The binder covers a largely helical face of an archaeal 4-vinyl reductase (4VR) domain-containing protein, together with the neighboring loops and part of a strand. The surface mixes hydrophobic side chains with polar and acidic ones, and the binder, a 70-residue minibinder, meets it with three β-strands.

Target sequence: MSKAVINILKENEARFGIEGQKAVNDALIKTGYDMGRQIAKNVEIPSDVSDVEIMSFLGTIINTQSWTSIEAPKIDNMDACSFKILWCPLQDVYSAFDCRVQRYLVQGIINYFREHVLSSDFQVEFKSTIPSGAEVCQFVIERKKPGESEDKWEVYSKLLERKALKRLKERKNID

Starting binder: MVRDIRVLKARVPDRDGDTYLYVLVVYRDDDGRRVSVPLYGRDDDPSESSFRREFRELPEEAREQVRRVL

Backbone model:
């Protein structure tokens, strides 16, 4: 995801507040959904492959397409896999808040797979990001437990959205 | 001897329209541990020589399964 997209998001936030933020976020989710459809049309999945293996494979494709940083996906067990991103082409220009753009895109991809490919519900939890000060971005893709309502990525994304709007309000108050 | 070899394959266009070949090989090693190995290459030469060194380091049985889907 390019610097241009984050600049568009920030301009829409500045002009339209939460409505501008939502408009860009919804467009990113739709873009991700269409990407998920494209990936799924081109995937050849043997009949005996588990959902965690499919998600590990999807994670590899997402990382290659999005960040040109490849880690071998580590399947931790039948319910979870994890991966690291060692270098991000935007690590010196993104703030911690700017990573939310990638989150919405990835959410769209996952939404397509949940609806059309997987037999169970998986979510992404990110543990750390380079723009937030970590040495690597670290992600876990895990099966949702029965009764778990919100995805962990969604909770984190809402936090970043609130912080972005708070920063915008602070800038306006200085003026 | 490795067991339960599965191969996932996808041909995915990038943002410039070039198509990339993605392969994930999953198997159990001699100790029963689950191993996953991603392979990545351009689709314009889908031979085993187009993959990274990781292909050559796969167990022979796994390499044979990959050849069948190329």
């Amino acid at each position: 995801m390019s610097k241009a997209v984050i600049n568009i998001l920030k301009e829409n936030e500045a002009r339209f507040g939460i409505e501008g933020q939502k408009a860009v976020n919804d467009a990113l989710i739709k873009t991700g959904y269409d990407m998920g459809r494209q990936i799924a049309k081109n995937v050849e999945i043997p009949s005996d492959v588990s959902d965690v293996e499919i998600m590990s494979f999807l994670g590899t494709i997402i990382n290659t397409q999005s960040w040109t940083s490849i880690e071998a996906p580590k399947i931790d067990n039948m319910d979870a896999c994890s991966f690291k991103i060692l270098w991000c082409p935007l690590q010196d220009v993104y703030s911690a808040f700017d990573c939310r753009v990638q989150r919405y895109l990835v959410q769209g991809i996952i939404n397509y797979f949940r609806e059309h490919v997987l037999s169970s519900d998986f979510q992404v939890e990110f543990k750390s990001t380079i723009p937030s000060g970590a040495e690597v971005c670290q992600f876990v893709i895990e099966r949702k437990k029965p009764g778990e309502s919100e995805d962990k990525w969604e909770v984190y994304s809402k936090l970043l959205e609130r912080k972005a709007l708070k920063r915008l309000k602070e800038r306006k108050n200085i003026d | 001897m490795v067991r339960d070899i599965r191969v996932l394959k996808a041909r995915v266009p990038d943002r410039d329209g070039d198509t990339y070949l993605y392969v994930l090989v999953v198997y159990r090693d001699d100790d029963g541990r689950r191993v996953s190995v991603p392979l990545y290459g351009r689709d314009d030469d889908p031979s085993e020589s187009s993959f990274r060194r990781e292909f050559r380091e796969l167990p022979e049985e796994a390499r044979e399964q990959v050849r069948r889907v190329l």

All structures and outcomes here are computed, and none is measured in an assay. Each variant is built on the current lead, initially the starting binder, and compared with it. Mutations always refer to the binder.

## Positions 7 and 36

What happens with V7I/S36Y? The variant ranks about level and is not kept. Position 7, on strand 1, only grazes target E44 and P46 either way. On strand 3, tyrosine gives up serine's hydrogen bond to the target's P73 backbone, stays against I75 and reaches E53, which binder V26 stops touching. The gains and losses may cancel.

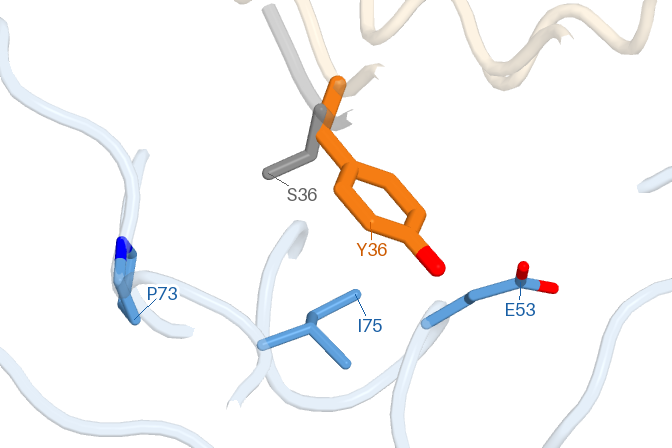
S36Y near target E53, P73 and I75, with the old side chain gray, the new one orange and target residues blue. Throughout, dashed lines are the polar contacts of just the one model drawn; the text follows the consensus of the predictions, so the two can differ.

## Positions 9 and 11

How does K9S/R11Y fare? It ranks lower, with no reliable placement on the target. In the lead, these strand 1 residues make backbone hydrogen bonds to target E44 and N42, and K9 adds a salt bridge to E44. The mutations may disturb this pairing, but their effects cannot be separated.

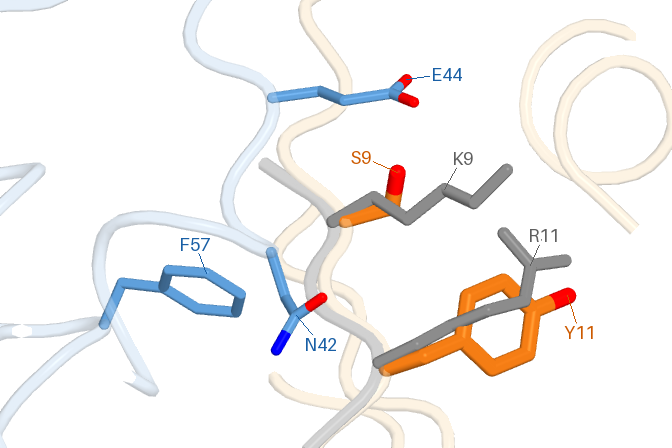
K9S/R11Y beside target N42, E44 and F57.

## Position 24

What does L24K do? It comes out behind in the prediction, and its binding mode is uncertain. The strand 2 leucine rests on target S56 and F57, where a charged lysine would probably be costly to bury.

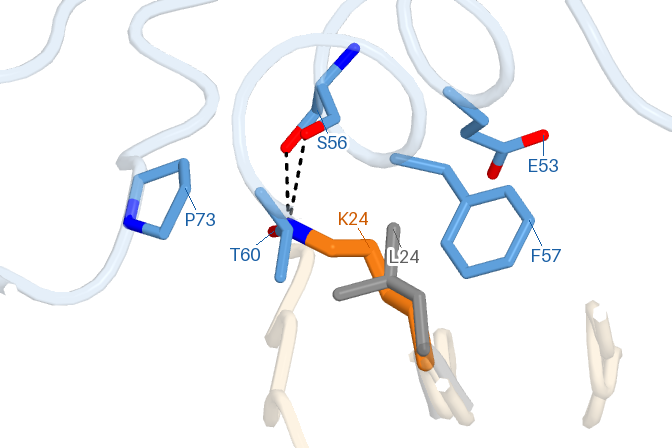
L24K near target S56, F57 and T60.

## Positions 7 and 12

Does V7I/V12F change the ranking? Hardly, so the lead stays. Position 7 again only brushes the target. Further along strand 1, phenylalanine trades valine's faint contact with target I61 and Q65 for packing against I39, without evident benefit.

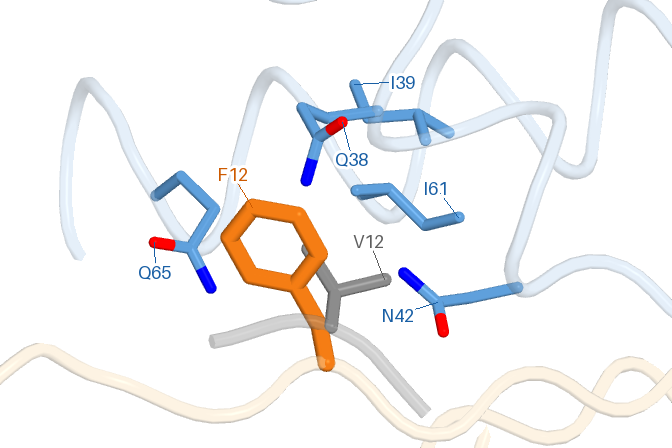
V12F among target I39, I61 and Q65.

## Position 10

What follows from A10N? The variant ranks far lower and cannot be placed with confidence. The strand 1 alanine sits against target V43 and F57, a hydrophobic spot that seems poorly suited to a larger, polar amide.

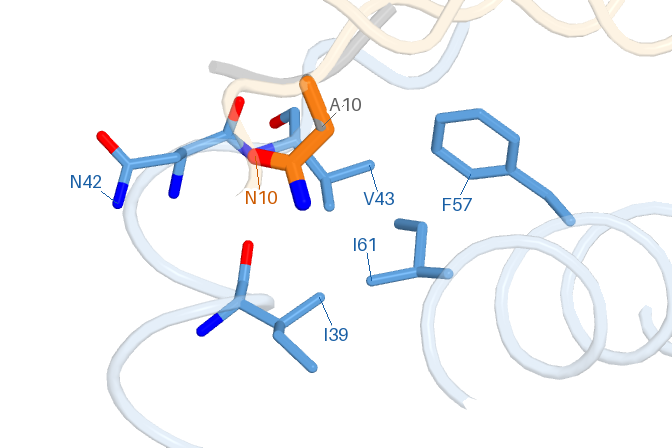
A10N, laid onto the lead's pose, near target N42, V43 and F57.

## Position 22

How does Y22H compare? It outperforms the lead in silico and replaces it. On strand 2, histidine lies against target F57, I61 and T64 and hydrogen-bonds to Q65, just as tyrosine does. The smaller ring may fit more comfortably, though the contacts alone do not explain the gain.

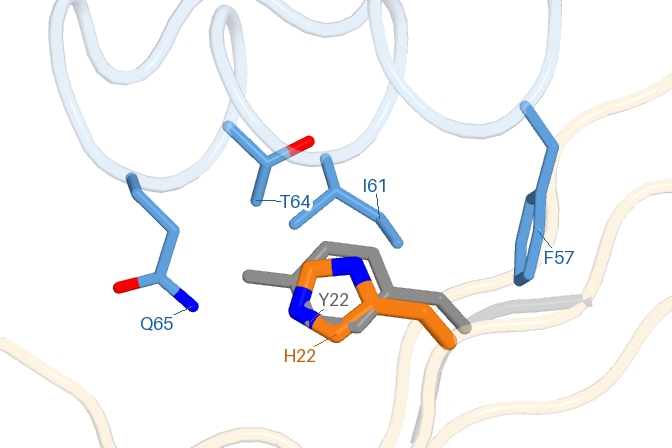
Y22H with target F57, I61, T64 and Q65.

## Position 26

What is the effect of V26A? The variant underperforms in silico, without a dependable pose. In the current lead, this strand 2 valine touches target E53 and I75, and alanine is probably too short to fill that space.

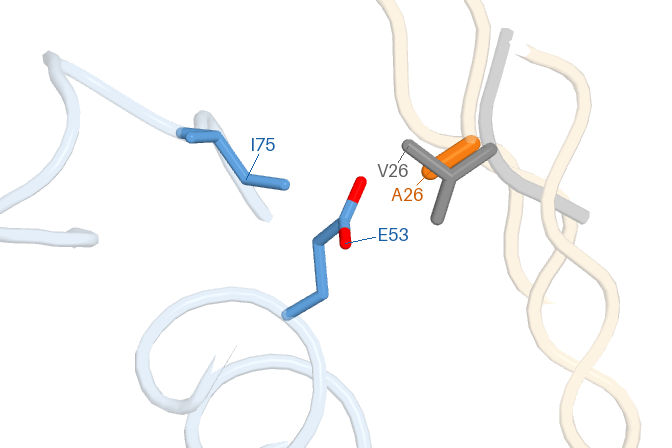
V26A beside target E53 and I75.

## Position 24 again

Where does L24V rank? Far lower, and the model finds no convincing arrangement. Leucine now contacts target S56, F57 and P73. Valine is also hydrophobic, but it is shorter and branches near the backbone, so reach and shape appear to matter here.

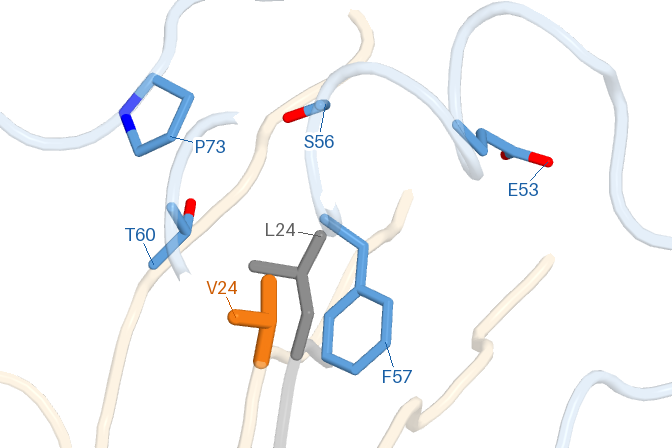
L24V near target S56, F57 and P73.

## Position 9

Does K9R make a difference? The ranking is essentially unchanged, and lysine stays. Arginine keeps the backbone hydrogen bond and salt bridge to target E44 while losing the packing against it. Either positive side chain seems to serve.

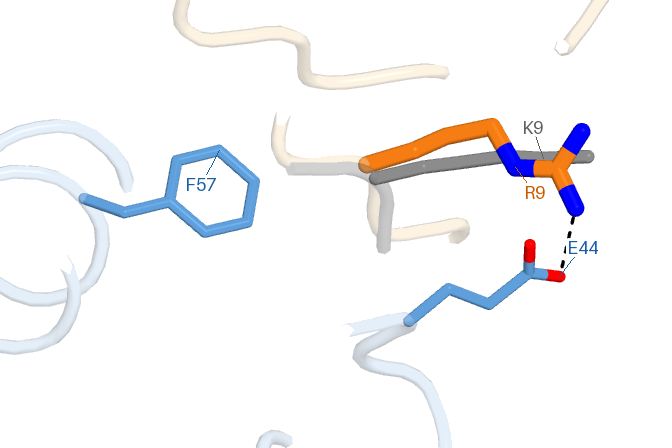
K9R with target E44 and F57.

## Position 10 again

How does A10S do? It comes out behind in the prediction. Serine still touches target V43 and F57 and adds a hydrogen bond to the N42 backbone. However, binder R11 loses its backbone bond to N42, and binder H22 its bond to target Q65. The hydroxyl may compete with the backbone pairing.

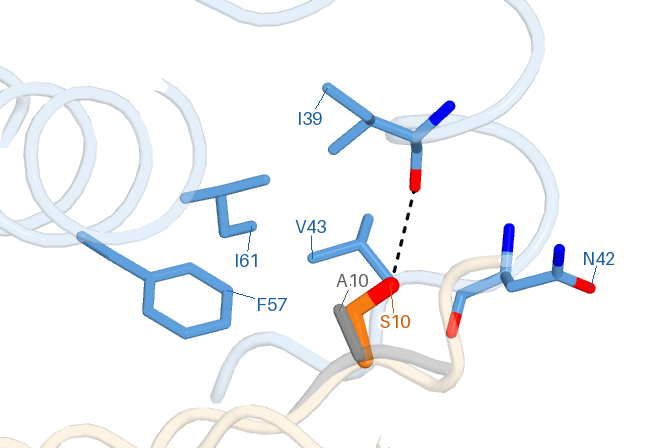
A10S near target N42, V43 and F57.

## Position 22 again

What comes of H22R? The variant ranks lower. Arginine remains against target F57 and I61, but it hydrogen-bonds to T64 instead of packing on it, and the bond to Q65 disappears. A long, charged chain probably suits this partly hydrophobic patch less well than a compact ring.

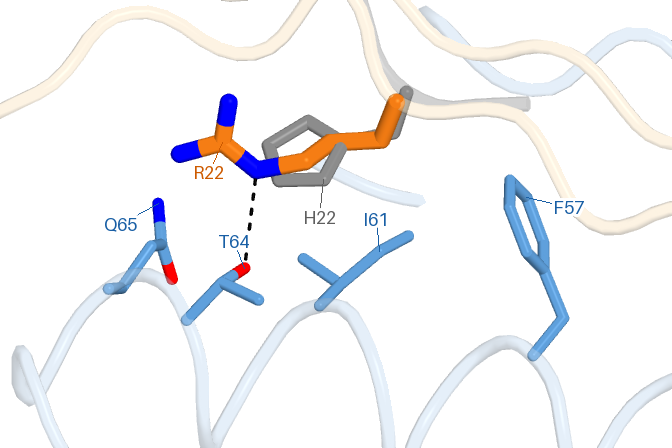
H22R with target F57, I61, T64 and Q65.

## Positions 24 and 34

What does L24Y/R34L bring? It comes out ahead in the prediction and becomes the current lead. Tyrosine preserves the packing on target S56, F57 and P73 and adds a hydrogen bond to S56. On strand 3, leucine touches target I75 as arginine did, while binder L8 loses target I54. The new bond is a plausible contributor, but neither mutation is tested alone.

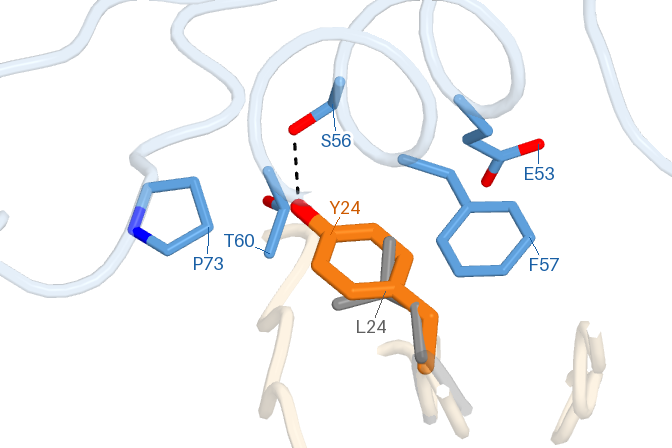
L24Y near target S56, F57 and P73.

## Position 15

Does R15V matter? The variant ranks about the same and is set aside. The loop arginine lies against target W67, whereas valine makes no consistent contact, and binder P38 picks up target T60. The W67 contact looks dispensable.

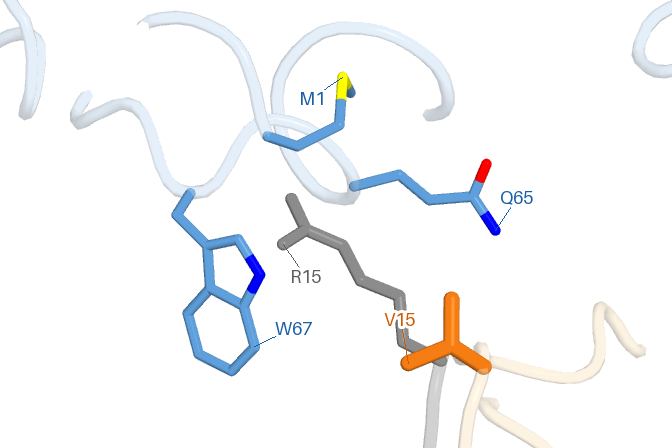
R15V near target Q65 and W67.

## Positions 10 and 36

How does A10K/S36I perform? It falls far behind in the prediction, with no trustworthy pose. Lysine brings bulk and charge to alanine's place against target V43 and F57, and isoleucine lacks the hydroxyl with which serine can bond to the target's P73 backbone. Earlier results make lysine the likelier cause, though this variant cannot establish that.

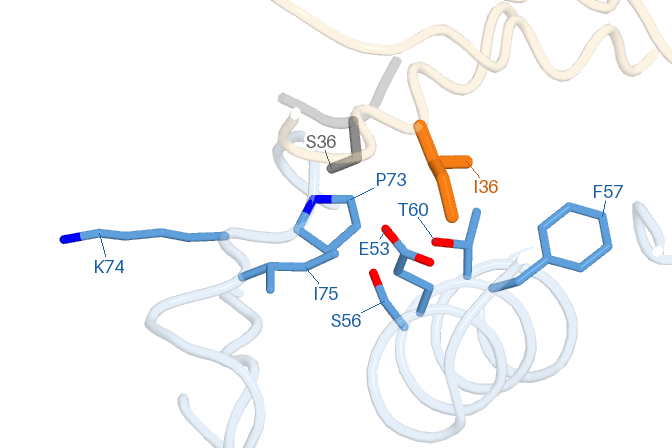
S36I near target P73, K74 and I75.

## Position 40

What changes with Y40R? The ranking holds steady, so tyrosine is retained. Both side chains reach from strand 3 to target T64, a contact that apparently needs no aromatic ring.

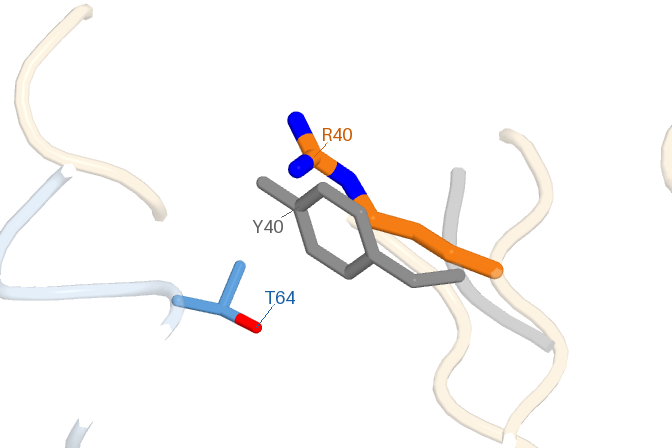
Y40R beside target T64.

## Position 9 again

Where does K9A leave the design? About level, and the lead is unchanged. Alanine loses lysine's packing against target E44 but keeps the backbone hydrogen bond, while binder L8 regains target I54. The backbone seems to matter more here than the side chain.

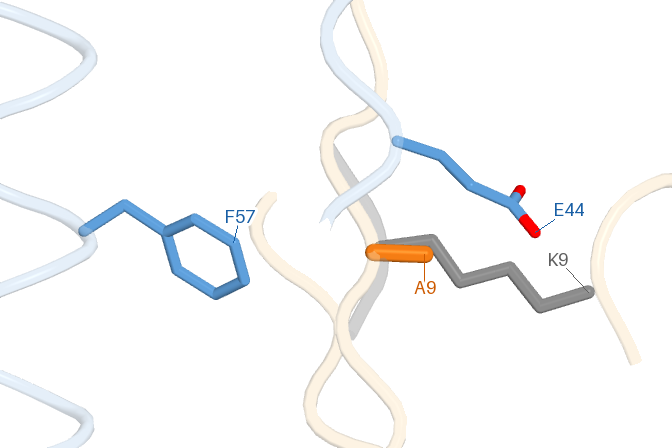
K9A with target E44 and F57.

## Position 23

What happens with V23L? The variant ranks higher and takes over as lead. Neither side chain at this strand 2 position touches the target consistently, but the neighbors shift. Binder H22 and Y24 now pack against target T60, with H22 also hydrogen-bonding to it, while H22 and Y40 leave target T64. The effect is presumably indirect, perhaps through packing within the binder.

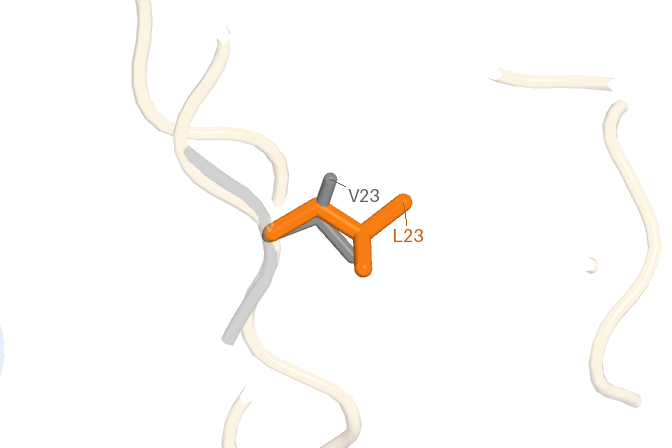
V23L, with no target residue close enough to be drawn.

## Glycine at position 10

How does A10G compare? It outperforms the current lead in silico and is kept. Glycine only skims target N42, V43 and F57. Elsewhere, the backbone of binder P13 gains a hydrogen bond to target Q65 and binder Y20 meets T64, while binder V12 leaves Q65 and Y24 leaves P73. Removing the methyl group may let the sheet settle better, consistent with every larger replacement faring poorly.

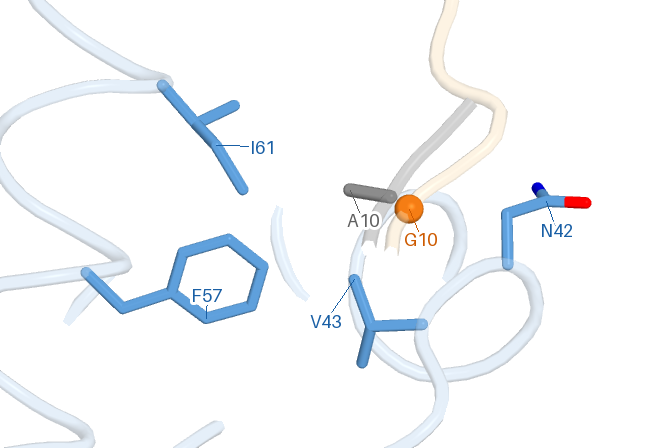
A10G near target N42, V43, F57 and I61.

## What this target wants

The best design carries A10G/Y22H/V23L/L24Y/R34L. It ranks far higher than the starting binder, and its interface is predicted with confidence.

Final binder: MVRDIRVLKGRVPDRDGDTYLHLYVVYRDDDGRLVSVPLYGRDDDPSESSFRREFRELPEEAREQVRRVL

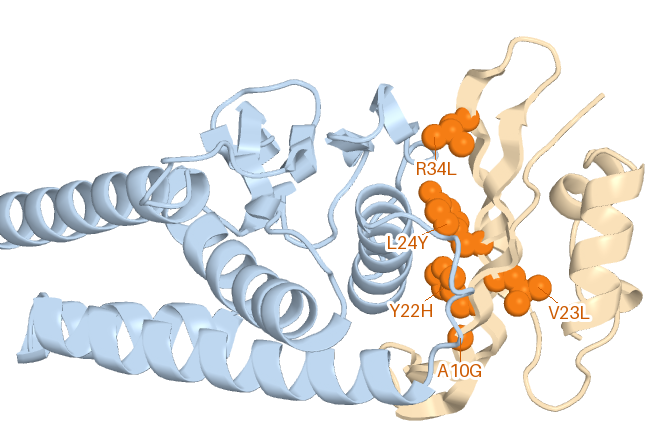
The final complex, with the target pale blue, the binder pale orange and side chains that differ from the start as orange spheres.

The predictions favor a first strand that pairs its backbone with the target, through binder positions 9 and 11 to target E44 and N42. Position 9 accepts lysine, arginine or alanine, but position 10 does best with glycine, followed by alanine. Nearby, binder L8 covers target I45, V49 and F57, and binder R6 forms a salt bridge with target E53, although neither was varied.

On strand 2, the predictions favor rings against target F57 and T60: histidine at 22 and tyrosine at 24, the latter hydrogen-bonding to target S56. Tyrosine's support comes only in combination with leucine at 34, which rests on target I75. Leucine is preferred at 23, apparently indirectly, and valine at 26. Positions 7, 12, 15 and 40 tolerate the changes tried.

The predictions argue against polar or bulky side chains at 10, arginine at 22, lysine at 24, and shortening the side chain at 24 or 26.